# Antibody mutations against an Alcaligenaceae DUF4168 protein

The target is a DUF4168 domain-containing protein from Alcaligenaceae, possibly one domain of the full protein. The site is a largely helical surface mixing hydrophobic and polar side chains, with some adjoining loop. The binder is an antibody Fv. All structures and outcomes here are computed, and none comes from a binding experiment.

Target: MAQGNAAPANSAAPAATQIVKPTDSQLEQYARTYKKVAQTASEYQPRLDAAKSDAERQSIVQEADQRLVGVVTANGMDLADYNGISLAIQQDPALRQRVEGMIK

Starting design: VH: EVQLVESGGGLVQPGRSLRLSCAASGFPDFFTIMHWVRQVPGKGLEWVSGIWPSGKTTGYVKSVKGRFTISRDNAKNSLYLQMNSLRAEDTALYYCVKHPYSPLLSEDLVSWGQGTLVTVSS VL: DIQMTQSPSTLSASVGDRVTITCRASQSIDSYLAWYQQKPGKAPKFLIYKASSLHRGTPSRFSGSGDGTEFSLTISSLQPDDFATYYCLEEYDDVYTFGQGTKVEIK

Computed backbone of the complex, before any changes:
């Protein structure tokens, strides 16, 4: 992994997401960002329901995904930190419960 | 990583029913399609059915259409397959698959369970 | 229904070889094709989506190409971990279809 910085050849795939153990401040920022992501994602549901093929639905989701990345960074979070905290929540029920409390 | 746990497989006689369940960990996803994929041991993969997040859009392979019903419960982060009028050719290992089509966010990881075995035999 | 023809069925190769696997669709599926890797006794592992985009964690030696009806998966320098069966999957319509698989074996 440390040797991957030699070259351009390593640019083909995104690196695997690394789990991030968040500080309390990072978790609060994550919760606020998640709310914005969820609100923005919900705007695409009518187009998904109206689509006529899974190919069309996948195209709509790809569009939404790019916009959601923009929402994360616009709310002051590094994408790697947002994704790393998302993975931590999946593996830690106590952390998940804390975030659920912050979202409500 | 997302963990998917299938259950509900077993040995049944032709013509009978089974209900498969799949539970996922983590928060419910925004854009995740969920699938059932089956595989006879030593053979290739066969896509069986898929369902989009709203539950309104589904697909079925021709051989199961009218007999199988896919559903999901987003509050429980769970996927189901109701299998009616089972036939010997439905015998397979059934995988639950979570396929987010938003690969830029972490919750967009594709996940497969370990599978639950369904055996339909007289 | 869309038919997927995958070739070859079996491919013998040595570590370090460049390996190419092909899939052909019976009609255009634009770029809505995925590639999976499966080892015996394991669930399949997702490698490539949308014909050419690497899934997170897929080694950079894997690449996908094609659109329309002709697609390929290439491993630029085969590693010991790459001996497995590979499947393409079309995701164009509401019924998805796997190719029959390509087993990559040690020569």
């Amino acid at each position: 992994m440390a040797q991957g910085n030699a070259a351009p050849a390593n640019s083909a795939a995104p690196a695997a997401t690394q789990i991030v153990k968040p500080t309390d401040s990072q978790l609060e920022q994550y919760a606020r960002t998640y709310k914005k992501v969820a609100q923005t994602a919900s705007e695409y549901q009518p187009r998904l329901d109206a689509a006529k093929s899974d190919a069309e639905r996948q195209s709509i989701v790809q569009e939404a995904d790019q916009r959601l990345v923009g929402v994360v960074t616009a709310n002051g979070m590094d994408l790697a930190d947002y994704n790393g905290i998302s993975l931590a929540i999946q593996q830690d029920p106590a952390l998940r419960q804390r975030v659920e409390g912050m979202i409500k | 990583e997302v963990q998917l746990v299938e259950s509900g497989g077993g040995l049944v006689q032709p013509g009978r029913s089974l209900r498969l369940s799949c539970a996922a960990s983590g928060f419910p996803d925004f854009f995740t399609i969920m699938h059932w994929v089956r595989q006879v041991p030593g053979k290739g993969l066969e896509w069986v059915s898929g369902i989009w997040p709203s539950g309104k859009t589904t697909g079925y392979v021709k051989s199961v259409k009218g007999r199988f019903t896919i559903s999901r419960d987003n509050a429980k982060n769970s996927l189901y397959l109701q299998m009616n009028s089972l036939r010997a050719e439905d015998t397979a290992l059934y995988y639950c698959v979570k396929h987010p089509y938003s690969p830029l966010l972490s919750e967009d990881l594709v996940s497969w369970g370990q599978g639950t075995l369904v055996t339909v035999s007289s | 229904d869309i038919q997927m023809t995958q070739s070859p069925s079996t491919l013998s190769a040595s570590v370090g070889d460049r390996v190419t696997i092909t899939c052909r669709a019976s009609q255009s599926i634009d770029s809505y094709l995925a590639w999976y890797q499966q080892k015996p006794g394991k669930a399949p592992k997702f490698l490539i989506y949308k014909a050419s985009s690497l899934h997170r964690g897929t080694p950079s030696r894997f690449s996908g190409s094609g659109d329309g009806t002709e697609f390929s998966l290439t491993i630029s320098s085969l590693q010991p971990d790459d001996f497995a069966t590979y499947y393409c999957l079309e995701e164009y319509d509401d019924v998805y279809t796997f190719g029959q698989g390509t087993k990559v074996e040690i020569k």

H: and L: mark the antibody's heavy and light chains; unprefixed residues are the target's. Numbering is sequential along each chain. The starting design is the initial running best.

## 1. CDR-H1 and CDR-L3

H:G26R/L:Y92L is predicted to be severely damaging. Originally, the H:Gly26 backbone hydrogen-bonds to Arg96, while L:Tyr92 meets Ala55 through packing and a backbone bond. The variant yields no reliable pose, so repulsion between the arginines is only a possible cause.

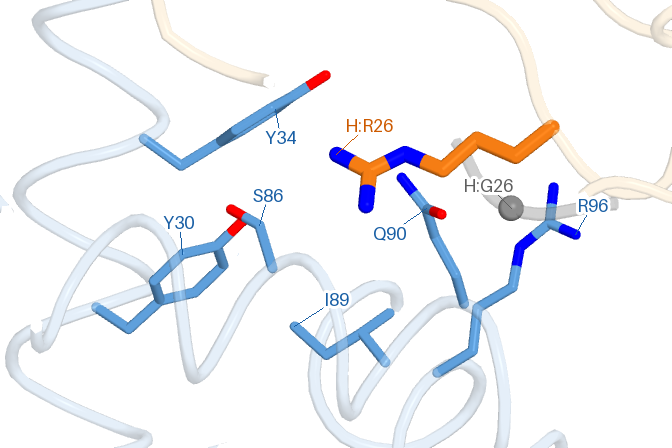
H:G26R near Gln90 and Arg96, with the old side chain gray, the new one orange and target residues blue. Here and below, any dashes link polar atoms that lie close in one sampled model; the discussion ignores those that don't recur across predictions.

## 2. CDR-H1 and CDR-L1

H:F27E/L:Y32F is expected to hurt. H:Phe27 normally nestles among Tyr34, Ile89, Val99 and Ile103, and L:Tyr32 hydrogen-bonds to the Ala55 backbone. The variant cannot be placed confidently; burying a charge or losing the hydroxyl could be responsible.

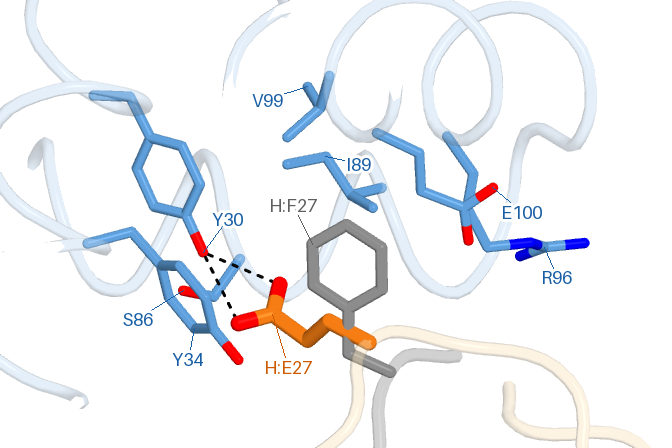
H:F27E with Tyr34, Ile89, Arg96 and Val99.

## 3. CDR-L1 and CDR-L3

L:Y32H/L:Y96W is computed to be unfavorable. L:His32 keeps Gln58 but loses Ala55, and L:Trp96 gives up the tyrosine's hydrogen bond and packing with Asp54. The pose shifts, perhaps because both polar anchors are gone.

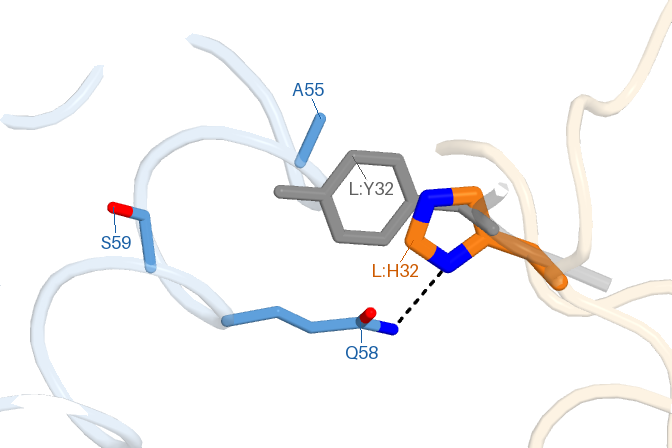
L:Y32H with Ala55, Gln58 and Ser59.

## 4. CDR-H1 and CDR-H3

H:F31R/H:L109Q is far less likely to bind, by the model. H:Phe31 lies among Ala41, Tyr44, Leu48, Val61, Ala64 and Leu68, and H:Leu109 rests against Leu87. No dependable pose emerges, plausibly because polar side chains suit these greasy surroundings poorly.

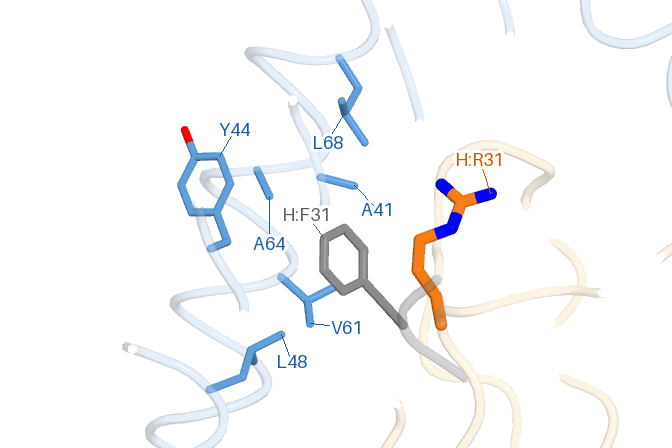
H:F31R with Tyr44, Leu48, Val61 and Leu68.

## 5. Aromatic and acidic positions on the heavy chain

H:F30Y/H:D108N is predicted to destabilize the complex. In CDR-H1, H:Tyr30 keeps the phenylalanine's contacts with Ala38 and Ala41 but loses Tyr34 and Val37. In CDR-H3, H:Asn108 bonds to Gln90 where aspartate had no steady partner. The pose moves, and lost packing may outweigh that bond.

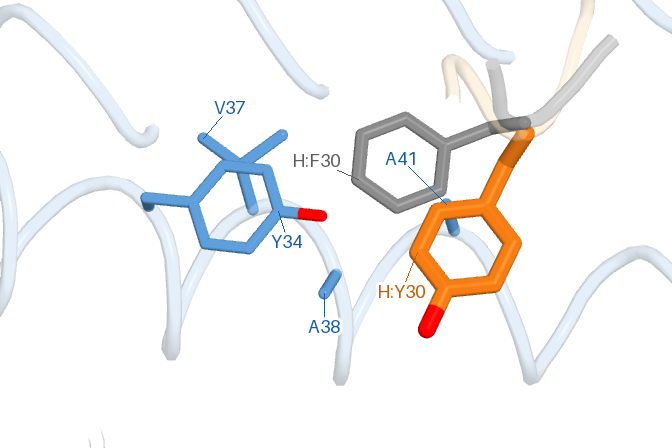
H:F30Y with Tyr34, Val37, Ala38 and Ala41.

## 6. Larger side chains in CDR-H1 and CDR-H3

The model rates H:G26V/H:L109F as unfavorable. H:Val26 touches Arg96 without glycine's backbone bond, and H:Phe109 only grazes Leu87 and Gln90. The pose shifts and H:Trp52 loses its bond to Asp54, suggesting the added bulk fits poorly.

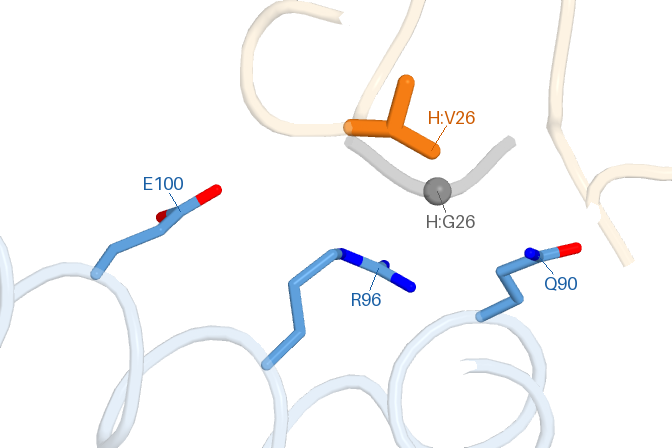
H:G26V with Gln90, Arg96 and Glu100.

## 7. CDR-H3 and CDR-L3

H:L104Y/L:Y96W is expected to hurt binding. H:Tyr104 preserves leucine's backbone bonds to Asp65 and Asn83 and also reaches Val69. L:Trp96 touches Asp54 without hydrogen-bonding to it. That bond is missing in variant 3 too, making tryptophan the likelier suspect.

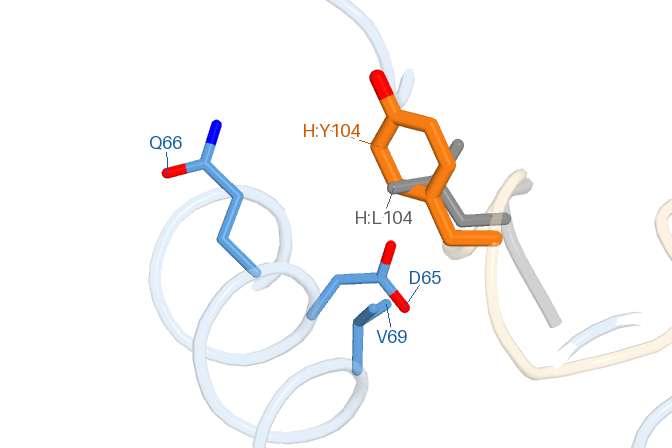
H:L104Y with Asp65, Gln66 and Val69.

## 8. CDR-H1 and CDR-H3 side-chain shape

H:F30I/H:S106P is computed to be strongly unfavorable. It removes the ring lying against Tyr34 and Val37, and alters a backbone that hydrogen-bonds to Asn83. Proline lacks an amide hydrogen and restricts the loop, but without a trustworthy pose the cause stays open.

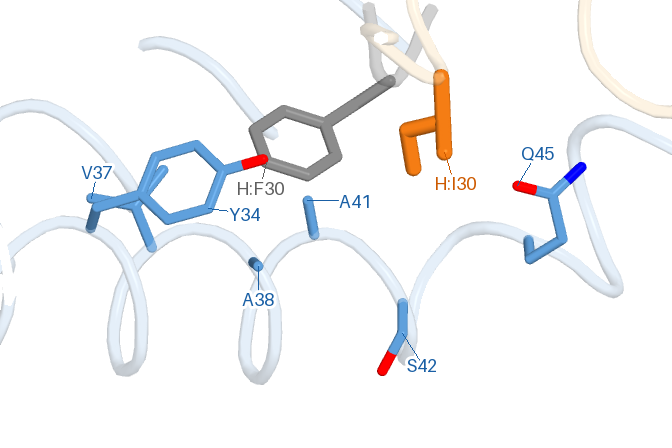
H:F30I with Tyr34, Val37, Ala38 and Ala41.

## 9. Charges in CDR-H3 and CDR-L3

H:E107P/L:Y96R is predicted to be advantageous and becomes the running best. L:Arg96 replaces tyrosine's hydrogen bond to Asp54 with a salt bridge, and L:Tyr92 gains a backbone bond to the same residue. H:Pro107 lies against Asn83, whereas glutamate touched Ser86. Charge pairing and a stiffer loop may both contribute.

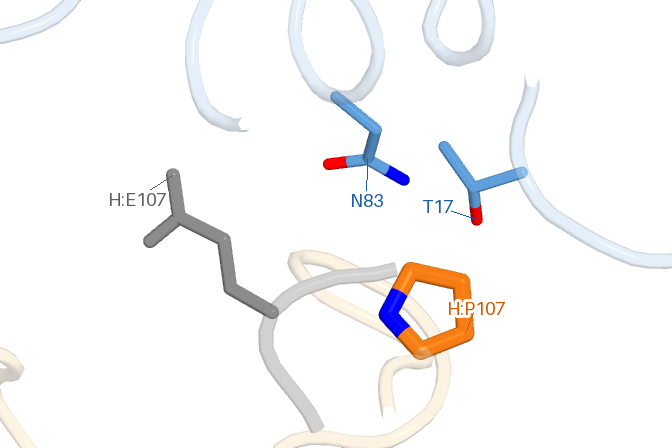
H:E107P with Thr17 and Asn83, the old binder laid onto the new pose.

## 10. Aromatics in CDR-H1 and CDR-H3

H:F27Y/H:L104F is predicted to be tolerated, about level with the running best, which stays. H:Tyr27 holds Tyr34, Ile89 and Arg96 but loses Val99, Glu100 and Ile103. H:Phe104 retains its backbone bonds and adds Val69. Gains and losses may cancel.

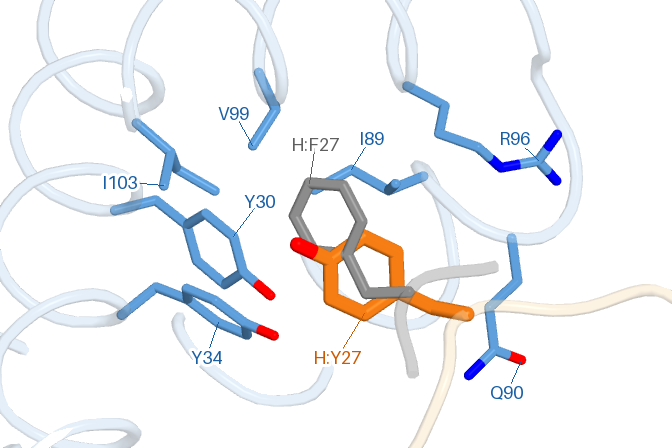
H:F27Y with Tyr34, Ile89, Val99 and Ile103.

## 11. CDR-H2 and CDR-L3

H:W52R/L:R96H is predicted to destabilize the complex greatly. Tryptophan lay against Asp54 and Arg57; H:Arg52 bonds to the Ala51 backbone but brings positive charge close to Arg57. L:His96 loses the Asp54 salt bridge, and the pose shifts. Both electrostatic changes look costly.

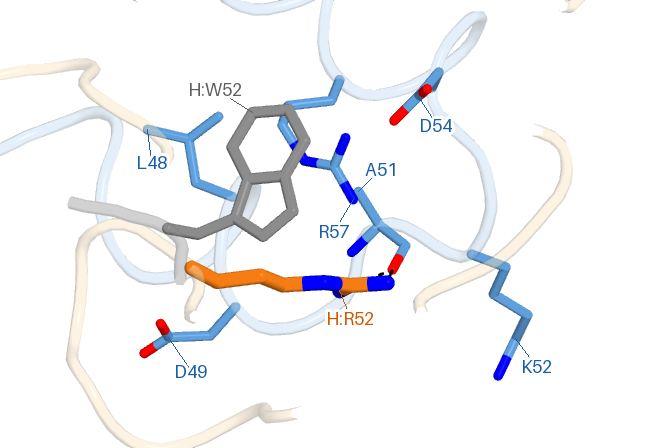
H:W52R with Ala51, Asp54 and Arg57.

## 12. Polar positions in CDR-H3 and CDR-L3

H:Y101L/L:D94T is expected to help and is carried forward as the running best. H:Leu101 drops tyrosine's bond to Asp54 and only brushes Gln58 and Val61. L:Thr94 hydrogen-bonds to Arg57, replacing aspartate's salt bridge there and its bond to the Asp54 backbone. These thinner contacts do not explain the gain.

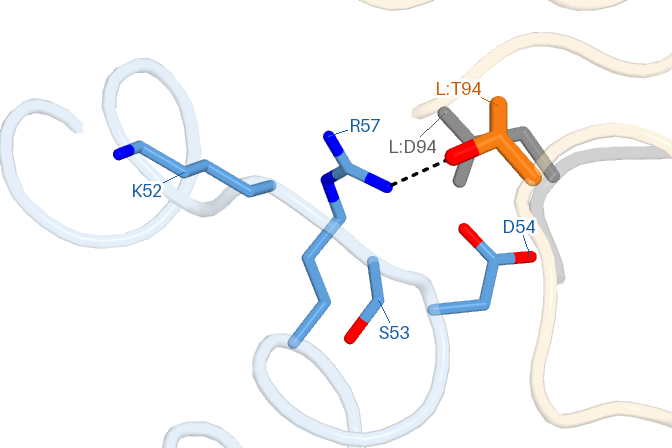
L:D94T with Ser53, Asp54 and Arg57.

## 13. Hydroxyls in CDR-L1 and CDR-L3

By the model, L:Y32W/L:T94V is much less likely to bind. L:Trp32 keeps Gln58 but loses Ala55, while L:Val94 touches Arg57 without threonine's hydrogen bond. H:Trp52 also loses Asp54. The missing hydroxyls are a plausible cause.

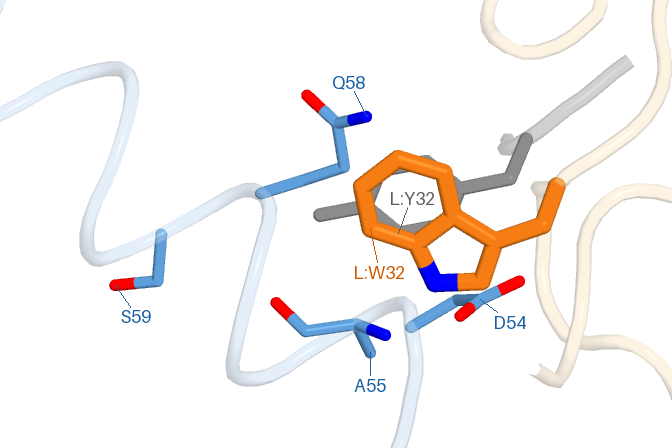
L:Y32W with Ala55, Gln58 and Ser59.

## 14. CDR-H2 and CDR-H3

H:T57Y/H:L104V is computed to be highly unfavorable. H:Tyr57 touches Arg57 as threonine did. H:Val104 keeps its bond to Asn83 but loses Gln66, and both it and H:Leu105 lose backbone bonds to Asp65. Valine's branching near the backbone may distort the loop.

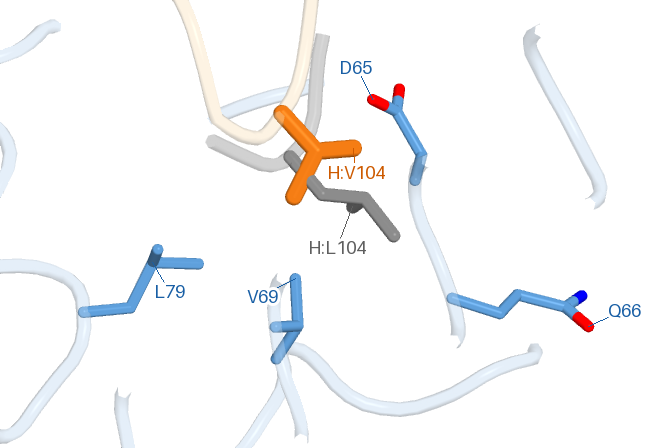
H:L104V with Asp65, Gln66 and Val69.

## 15. Threonines in CDR-H2 and CDR-H3

H:T57Y/H:P103T is predicted to be damaging. H:Tyr57 now adds packing and hydrogen bonds with Leu48 and Asp49, and H:Thr103 makes a backbone bond to Asp65, which proline only skimmed. However, H:Phe31 loses Tyr44 and Leu68, which may cost more than the new bonds supply.

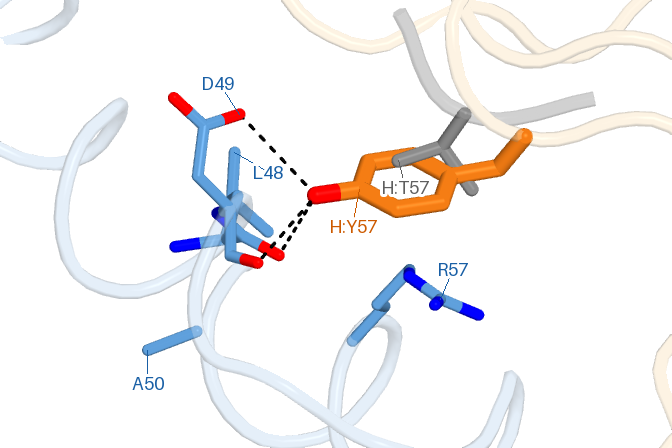
H:T57Y with Leu48, Asp49 and Arg57.

## 16. CDR-H2 and the tip of CDR-L3

H:T57Y/L:D93E is expected to hurt badly. H:Tyr57 meets only Arg57, and L:Glu93, like aspartate, scarcely reaches Asp54. H:Ser54 loses Gln45 and Asp49, and H:Phe31 loses Tyr44. Every variant carrying H:Tyr57 fares worse, which casts suspicion on it without isolating it.

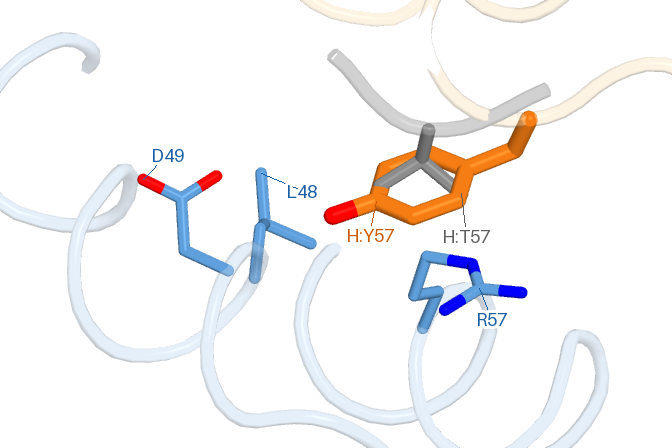
H:T57Y with Leu48, Asp49 and Arg57 in this variant.

## What the predictions favor

The overall best is variant 12, carrying H:Y101L/H:E107P/L:D94T/L:Y96R. It is predicted to be far more favorable than the start, with moderate confidence in its interface.

Final design: VH: EVQLVESGGGLVQPGRSLRLSCAASGFPDFFTIMHWVRQVPGKGLEWVSGIWPSGKTTGYVKSVKGRFTISRDNAKNSLYLQMNSLRAEDTALYYCVKHPLSPLLSPDLVSWGQGTLVTVSS VL: DIQMTQSPSTLSASVGDRVTITCRASQSIDSYLAWYQQKPGKAPKFLIYKASSLHRGTPSRFSGSGDGTEFSLTISSLQPDDFATYYCLEEYDTVRTFGQGTKVEIK

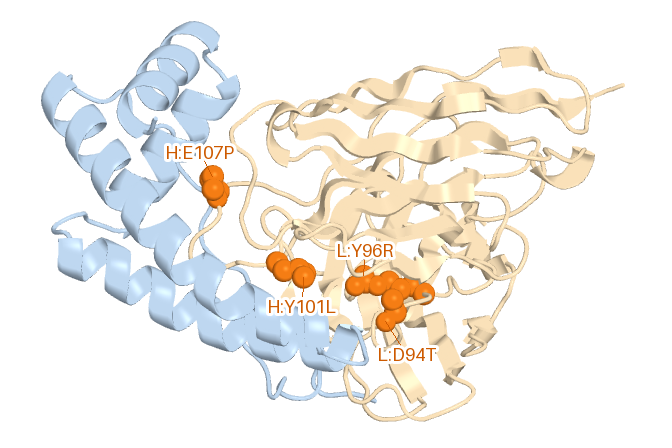
The final complex, with the target pale blue, the binder pale orange and changed side chains as orange spheres.

Because mutations come in pairs, individual preferences are inferences. The predictions favor aromatic CDR-H1 side chains on the hydrophobic helices: H:Phe27 by Tyr34 and Ile89, H:Phe30 by Val37, and H:Phe31 by Tyr44 and Leu68. Tyrosine appears acceptable at H:27.

Around Asp54, Ala55 and Arg57, they favor H:Trp52, a positive charge at L:96, and hydroxyls from L:Tyr32 and L:Thr94. CDR-H3 fares best with H:Pro107, H:Leu101, and leucine or possibly phenylalanine at H:104, preserving backbone bonds to Asp65 and Asn83.

They disfavor charges at the CDR-H1 aromatic positions, arginine at H:52, bulk at H:26 or H:57, proline at H:106, valine at H:104, and added contacts that come at the expense of H:Phe31's packing.